User: How does a small helical binder grip a surface where greasy side chains lie among acidic ones and exposed backbone? The target is a carboxypeptidase regulatory-like domain-containing protein from Pirellulaceae, and the binder has 68 residues.

Target: MTQKTYTSKRSAFLFSAIACLSTFSLGCSDAPSVGTVEGTVSLNGKPYDDAAVMFLDSTTGQAAGTDIGDGGQFALKDPIPTGTYNVYLAPRTVPMEEGSPEAVKIDESVPEKYWNETTTDIQAVVSEGENSVTIELMKS

Starting binder: SEEEALRALYESLEKYSTFYAGAILRWFRFKLAEALRDPRATERRKRRLRRIVEYLERLIARREAAAQ

Predicted starting complex, target first:
Amino acid sequence: MTQKTYTSKRSAFLFSAIACLSTFSLGCSDAPSVGTVEGTVSLNGKPYDDAAVMFLDSTTGQAAGTDIGDGGQFALKDPIPTGTYNVYLAPRTVPMEEGSPEAVKIDESVPEKYWNETTTDIQAVVSEGENSVTIELMKS
Amino acid sequence: SEEEALRALYESLEKYSTFYAGAILRWFRFKLAEALRDPRATERRKRRLRRIVEYLERLIARREAAAQ
């Protein structure tokens, strides 16, 4: 006959340790932590490529962006600092260096909230190393 | 020519609402900041981007003033 009865631990008096001296750290790290970012964009579950995608960390002002390619795929050209980024859309542009008439295009069928860093509800956390981000836009 | 391209762009910008003109302004501000950090960006490209940004800033300011 095996019967196991455990008494729950009584909470001992919880006293904070006396940490009288704080060790200061000057932040002597030589390189900022960065991550590469790639991913996909979809609209209502379908690949979306009629825009550029933008990342903004509003606490630092760090910004990055790139055109969205075929199949809704994108990859930022450079690693970006680690952090939390608001993700929003930017207009697709015609290359401006060809001497042809320049144009911008906005797909107005995409909800307006996605066209502004302060109204978007999409965020991405960028960690050190490689980051794969899935961006799902929903048309109401 | 460059001036014809800018005129066409300015005409297309006038057709967007102030909200979407704002989105376009933020995009060109980003492109300008990118060009300023790029040692290979030409002065011609930087000047063009500045002109576009300034145009959009004036357009939006004009529209906001008219809406009051």

Model: It has to cover nonpolar patches without stranding polar groups. Initially, binder Tyr16, Phe19 and Tyr20 sit around target Ile106 and Trp115, while binder Trp27 and Phe30 cover target Met54 and its neighbours. Every structure and binding effect here is a computed estimate, not a measurement.

User: The starting binder is the first parent. What do Ala23Lys, Arg26Met, Phe30Ile and Arg48Ile do to it?

Model: Predicted affinity is much lower, with no reliable placement on the target. Binder Arg26 and Arg48 form salt bridges to target Glu117 and Glu102 in the parent, which neutral replacements cannot keep. That may contribute, but the four effects are inseparable.

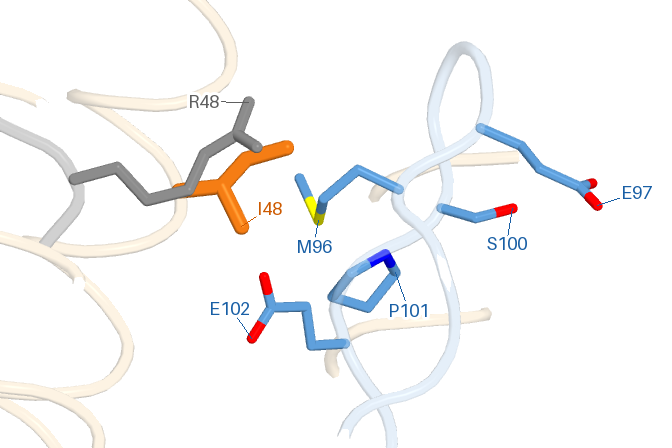
Arg48Ile near target Met96 and Glu102, with the old side chain gray, the new one orange and target residues blue. Throughout, dashed lines are the polar contacts of just the one model drawn; the text follows the consensus of the predictions, so the two can differ.

User: What about Leu6Ile, Tyr16Leu and Tyr20Trp?

Model: This variant is predicted to bind more tightly and becomes the parent. In the second helix, binder Trp20 keeps tyrosine's contacts with target Ile106, Glu108 and Trp115 and adds Pro91 and Asp107. Binder Leu16, in the preceding loop, gives up hydrogen bonds to the target backbone but stays against Ile106, while binder Ile6 makes no lasting contact. The broader indole plausibly covers this patch better, though it is not tested alone.

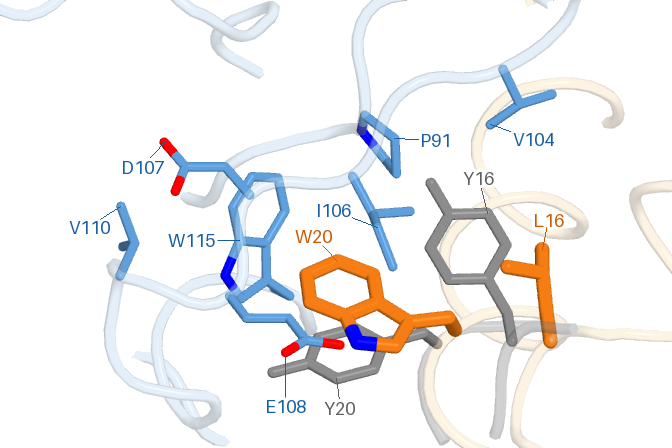
Tyr20Trp and Tyr16Leu beside target Pro91, Ile106 and Trp115.

User: How does the next round go, with Trp20His, Ala23Met and Arg26Ile?

Model: It scores far below the parent, and its position is uncertain. Histidine is smaller and more polar than the tryptophan spanning target Pro91 and Trp115. Methionine may crowd Pro91 where alanine fits, and isoleucine cannot pair with target Glu117.

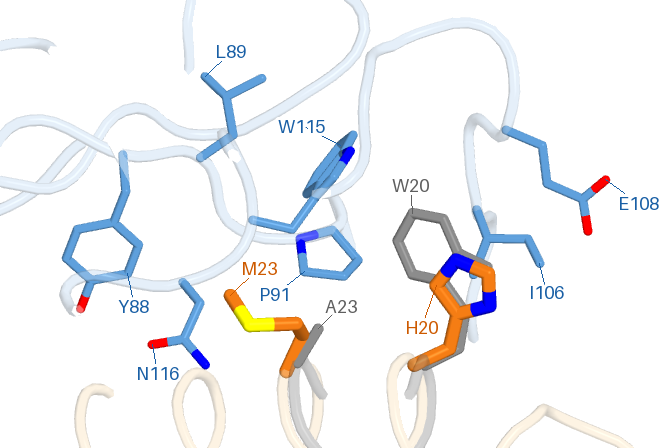
Trp20His and Ala23Met, overlaid on the parent's pose, near target Pro91 and Trp115.

User: And Glu2Gln, Trp20Leu and Arg26Leu?

Model: Predicted binding is much weaker, with no dependable complex. Binder Glu2 only grazes the target, so suspicion falls on the others. Leucine is hydrophobic but lacks the indole's broad face at binder position 20, and at 26 it cannot hydrogen-bond to the backbone of target Trp115 as arginine does.

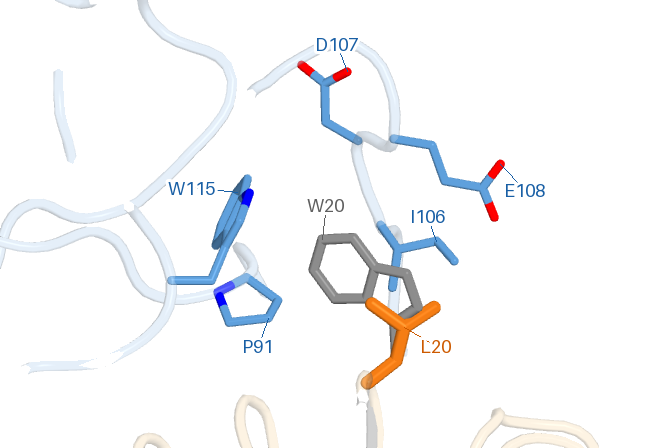
Trp20Leu, superimposed on the parent's pose, by target Pro91, Ile106 and Trp115.

User: What happens with Arg26Pro, Trp27Tyr and Lys31Arg?

Model: Predicted affinity is higher, and all three pass into the new parent. The binder shifts, and its Pro26 rests against target Tyr88, so the Glu117 salt bridge proves dispensable here. Binder Tyr27 leaves target Met54, Ala90 and Thr93, keeps Ala52, meets Arg92 and hydrogen-bonds to Asp67, which binder Arg31 just brushes. Binder Ser12 also gains a hydrogen bond to the backbone of target Val104. The gain may belong to the whole rearrangement.

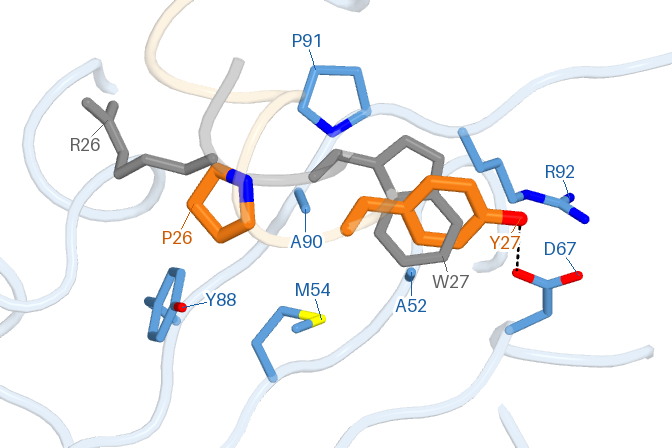
Trp27Tyr and Arg26Pro with target Ala52, Asp67, Tyr88 and Arg92.

User: What comes of Leu9Phe, Ala21Leu and Phe28Tyr?

Model: The variant scores below the parent. Binder Tyr28 gains a hydrogen bond to target Thr93, and binder Leu21 stays out of the interface. In the first helix, Phe9 meets target Pro101 but loses leucine's backbone hydrogen bond with Glu102. Binder Ser12 also loses its bond to target Val104, suggesting that the ring unsettles this helix.

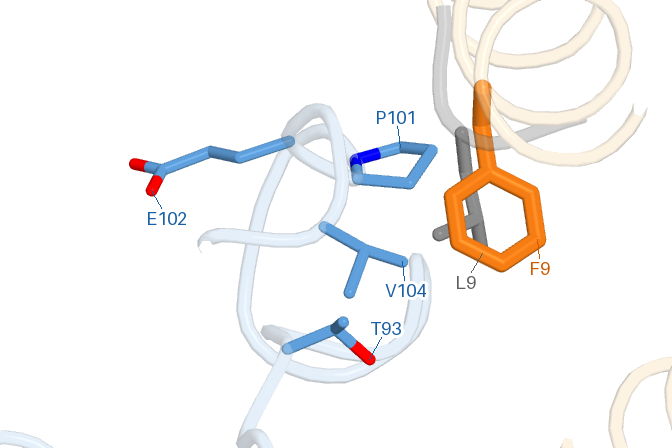
Leu9Phe near target Pro101, Glu102 and Val104.

User: Suppose the replacements are Tyr27Arg, Glu34Lys and Asp38Ala.

Model: Predicted affinity falls sharply. Yet binder Arg27 forms a salt bridge with target Asp67 and hydrogen-bonds to Thr93 and the backbone of Pro91. Binder Lys34 sits near target Lys77, and binder Ala38 has no steady partner. Repulsion between the lysines, or the cost of burying arginine, could outweigh the new bonds.

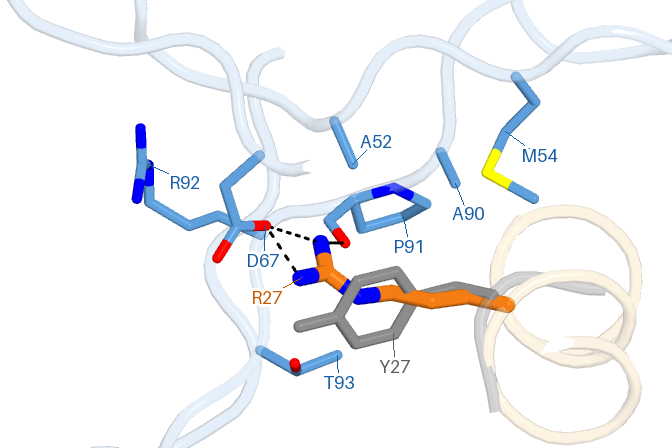
Tyr27Arg among target Asp67, Pro91 and Thr93.

User: How about Ala5Leu, Ala8Met and Leu13Phe in the first helix?

Model: Predicted affinity is about unchanged, so the parent stays. Binder Leu5 loses alanine's contact with target Pro101, while binder Met8 and Phe13 keep their predecessors' partners, target Pro101 and Val104. The added bulk finds nothing new to cover.

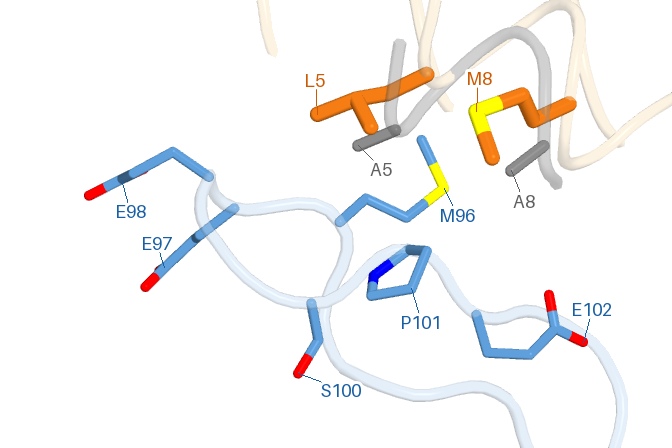
Ala5Leu and Ala8Met beside target Ser100, Pro101 and Glu102.

User: What is the result of Ala8Lys, Phe19Trp and Ala23Leu?

Model: This version is predicted to bind far more weakly and has no settled orientation. In the parent, binder Phe19 lies against target Glu112 and Trp115, and binder Ala23 against target Pro91. Enlarging both may push the helix away, while Lys8 brings a charge to the spot facing target Pro101.

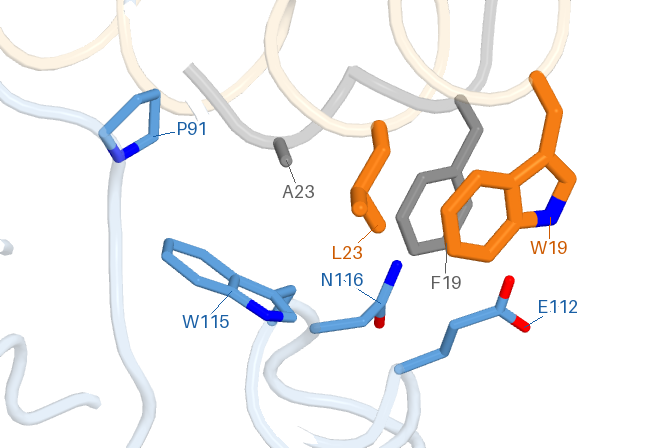
Ala23Leu and Phe19Trp near target Pro91, Glu112 and Trp115.

User: And Leu16Val, Ala23Tyr, Tyr27Trp and Phe28Tyr together?

Model: They score far below the parent, without a trustworthy pose. Tryptophan already fits binder position 27 in earlier parents, so likelier causes are tyrosine crowding target Pro91 or the shorter valine falling away from target Val104 and Ile106.

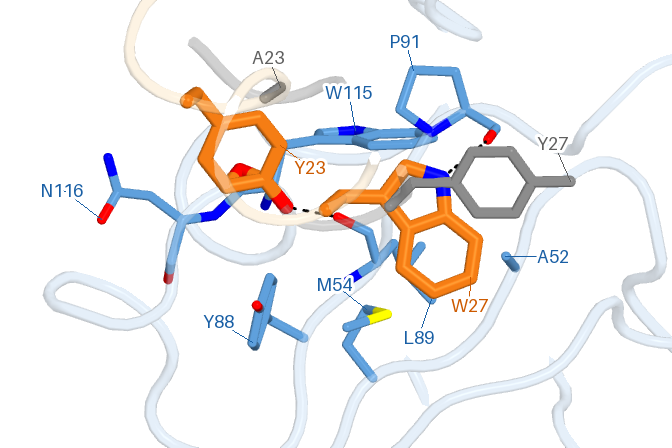
Tyr27Trp and Ala23Tyr around target Met54, Tyr88 and Pro91.

User: Where do Ala5Arg, Leu13Ala and Glu34Ala lead?

Model: To much lower predicted affinity and an unresolved binding mode. Alanine at binder position 13 probably cannot reach target Val104 as leucine does, and may weaken the binder's own core. Arg5 adds a long, charged side chain where alanine meets target Pro101, while the replaced Glu34 has only marginal contact.

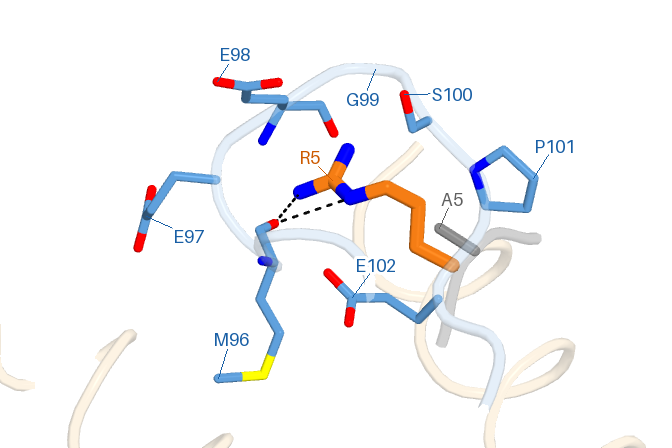
Ala5Arg by target Glu98, Pro101 and Glu102.

User: What about Ala5Thr, Leu13Lys and Leu16Phe?

Model: Predicted binding weakens greatly, and no pose is convincing. The parent's Leu13 and Leu16 both cover target Val104. Lysine would put a charge against that greasy residue, and phenylalanine changes the shape beside it. Threonine, branched near the backbone, may also suit the first helix less than alanine.

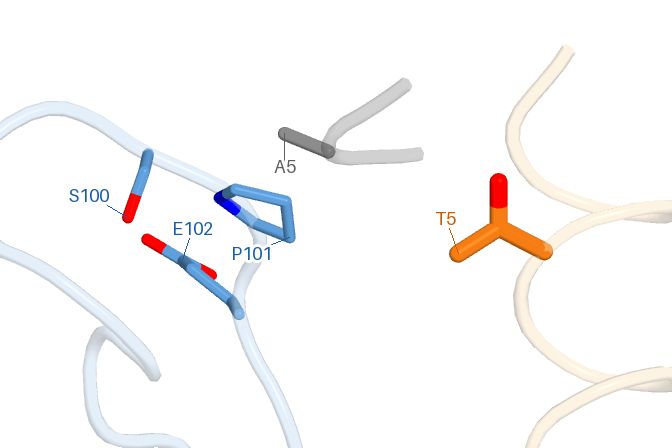
Ala5Thr, placed on the parent's pose, near target Ser100 and Pro101.

User: How do Glu2Met, Ile24Gln, Tyr27Trp and Phe30Leu fare?

Model: The variant scores above the parent and takes its place. Binder Trp27 trades tyrosine's hydrogen bond to target Asp67 for one to Thr93, and lies across Ala52, Met54, Thr66 and Asp67. Binder Leu30 keeps target Met54, Ala64 and Gly65 but releases Ala63. Binder Gln24 retains isoleucine's contacts with target Pro91 and Val104, and binder Met2 stays clear. A larger ring beside a smaller neighbour may fit these strands better, although no single replacement can take the credit.

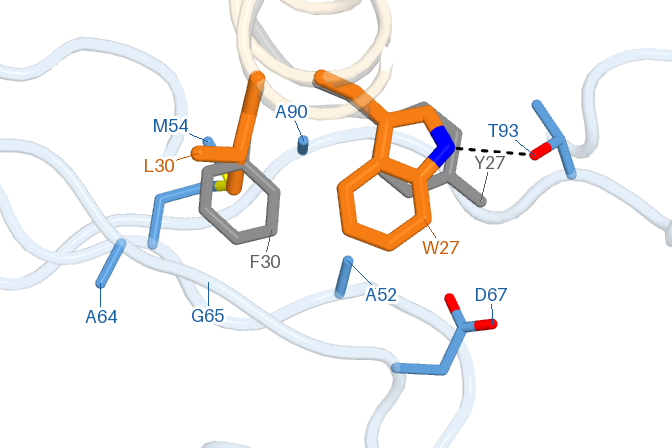
Tyr27Trp and Phe30Leu against target Met54, Gly65, Asp67 and Thr93.

User: What do Ala5Leu, Leu9Ile, Trp20Leu and Glu34Ala do?

Model: Predicted affinity is far lower, and the binder is not placed with any certainty. Its positions 5, 9 and 34 only skim the target in the parent, whereas Trp20 spans target Pro91, Ile106, Glu108 and Trp115. As in the earlier round with Trp20Leu, losing that ring is the natural suspect.

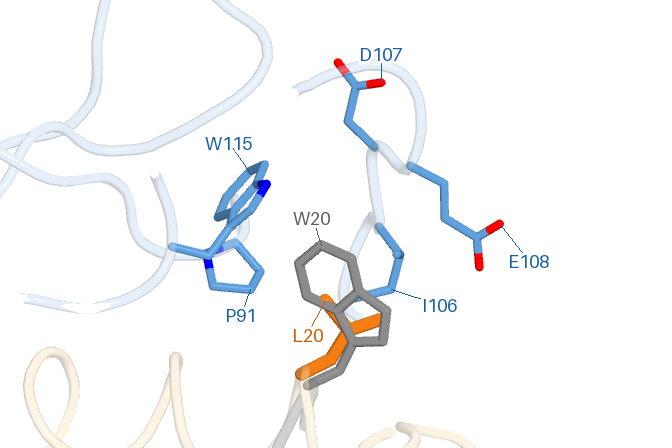
Trp20Leu, shown in the parent's pose, with target Ile106, Glu108 and Trp115.

User: And Ile6Leu, Leu9Phe and Leu16Tyr?

Model: This combination is predicted to bind much more weakly, with its pose in doubt. Binder Leu6 and Tyr16 restore starting residues, but tyrosine may no longer fit beside target Ile106 now that Trp20 is present. Phe9, near target Glu102, again accompanies a decline.

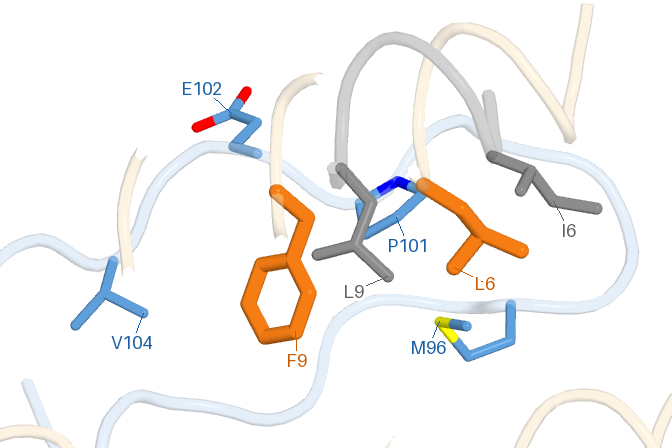
Leu9Phe and Ile6Leu, with target Met96, Glu102 and Val104.

User: What follows from Ala8Tyr, Phe19Met, Ala23Val and Glu34Asp?

Model: The design scores far below the parent and yields no credible complex. Methionine removes the binder's flat ring from target Trp115, and even valine may be too bulky against target Pro91. Binder positions 8 and 34 offer little contact to lose.

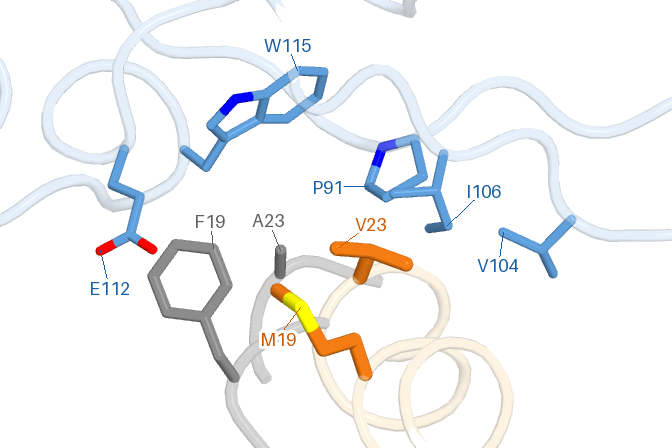
Ala23Val and Phe19Met, overlaid on the parent's pose, near target Pro91, Glu112 and Trp115.

User: How about Ala5Lys, Leu9Gln, Gln24Glu and Pro26Ser?

Model: Predicted affinity drops steeply, leaving the arrangement unclear. Glutamate would put a charge where binder Gln24 meets nonpolar target Pro91 and Val104, and serine lacks the ring that proline sets against target Tyr88. Lys5 and Gln9 also make the first helix more polar.

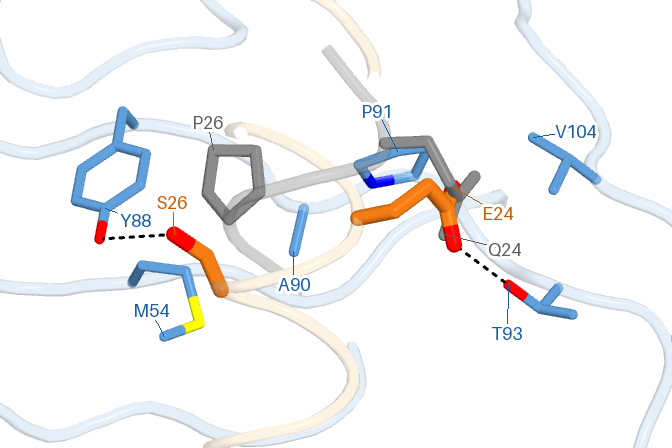
Gln24Glu and Pro26Ser by target Tyr88, Pro91 and Val104.

User: What happens with Ser1Asp, Leu16Asn and Leu30Ile?

Model: The binder shifts and is predicted to bind much more weakly. Its Asp1 stays off the target, Asn16 still touches target Ile106, and Ile30 exchanges target Gly65 for Ala63. Binder Trp20, Ala23 and Gln24 lose target Glu108, Pro91 and Val104, respectively, though other contacts form. A polar amide against Ile106, or isoleucine's branching, may displace the helix.

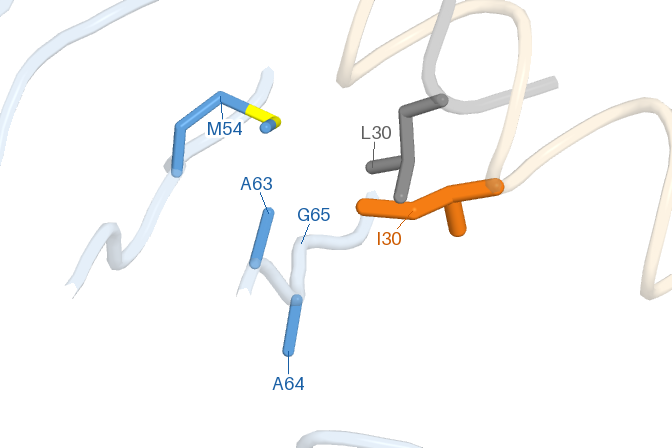
Leu30Ile beside target Met54, Ala63, Ala64 and Gly65.

User: And Leu13Val, Leu16Ser and Glu34Asp?

Model: They score far below the parent, with no well-defined pose. All three shorten a side chain. Serine probably leaves target Ile106 poorly covered, and valine may retreat from target Val104, which binder Leu13 only just reaches.

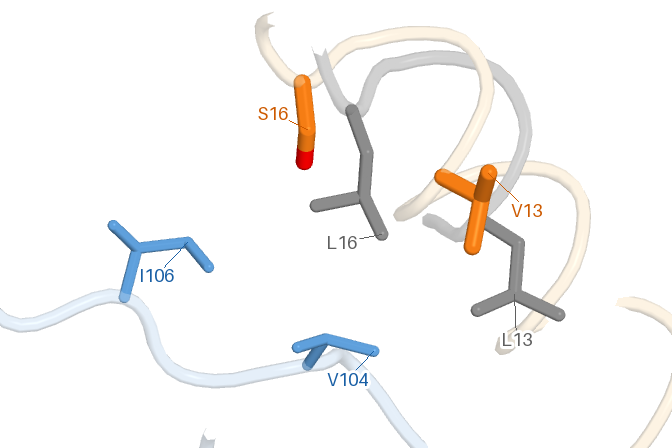
Leu16Ser and Leu13Val, superimposed on the parent's pose, near target Val104 and Ile106.

User: Which design comes out best, and what does this target want?

Model: The parent from the round with Glu2Met, Ile24Gln, Tyr27Trp and Phe30Leu. It has a confidently modelled interface and far higher predicted affinity than the start.

Final binder: SMEEAIRALYESLEKLSTFWAGAQLPWFRLRLAEALRDPRATERRKRRLRRIVEYLERLIARREAAAQ

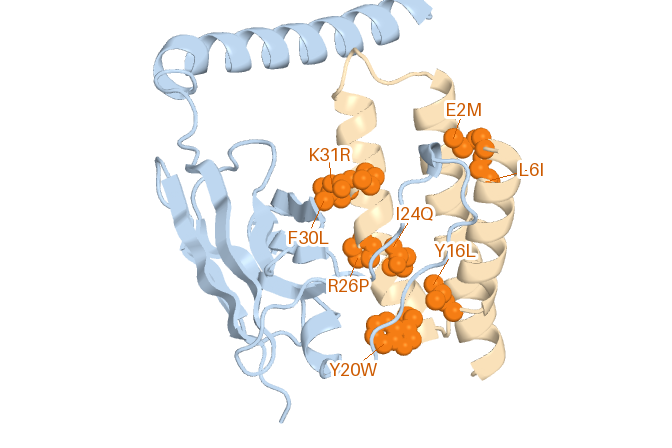
The final complex, with the target pale blue, the binder pale orange and side chains that differ from the start as orange spheres.

The predictions favor a mostly nonpolar face on the binder's second helix. Phe19 and Trp20 supply broad rings around target Trp115, Leu16 covers target Ile106, and a small Ala23 sits against target Pro91 beside an uncharged Gln24. Binder Pro26 meets target Tyr88, while an aromatic at 27, best paired here as Trp27 with Leu30, covers the strands around target Met54. Around this core, binder Ser12 and Arg31 hydrogen-bond to the backbone of target Val104 and Gly65, and binder Arg45 pairs with target Glu97.

The predictions disfavor enlarging binder Ala23, replacing Trp20 with leucine or histidine, losing Leu16 or Phe19, placing a small or charged residue at 13, and using phenylalanine at 9 or isoleucine at 30. Every variant that changes Glu34 also scores poorly, which its faint contacts do not explain. Because replacements always come in groups, these preferences remain inferences.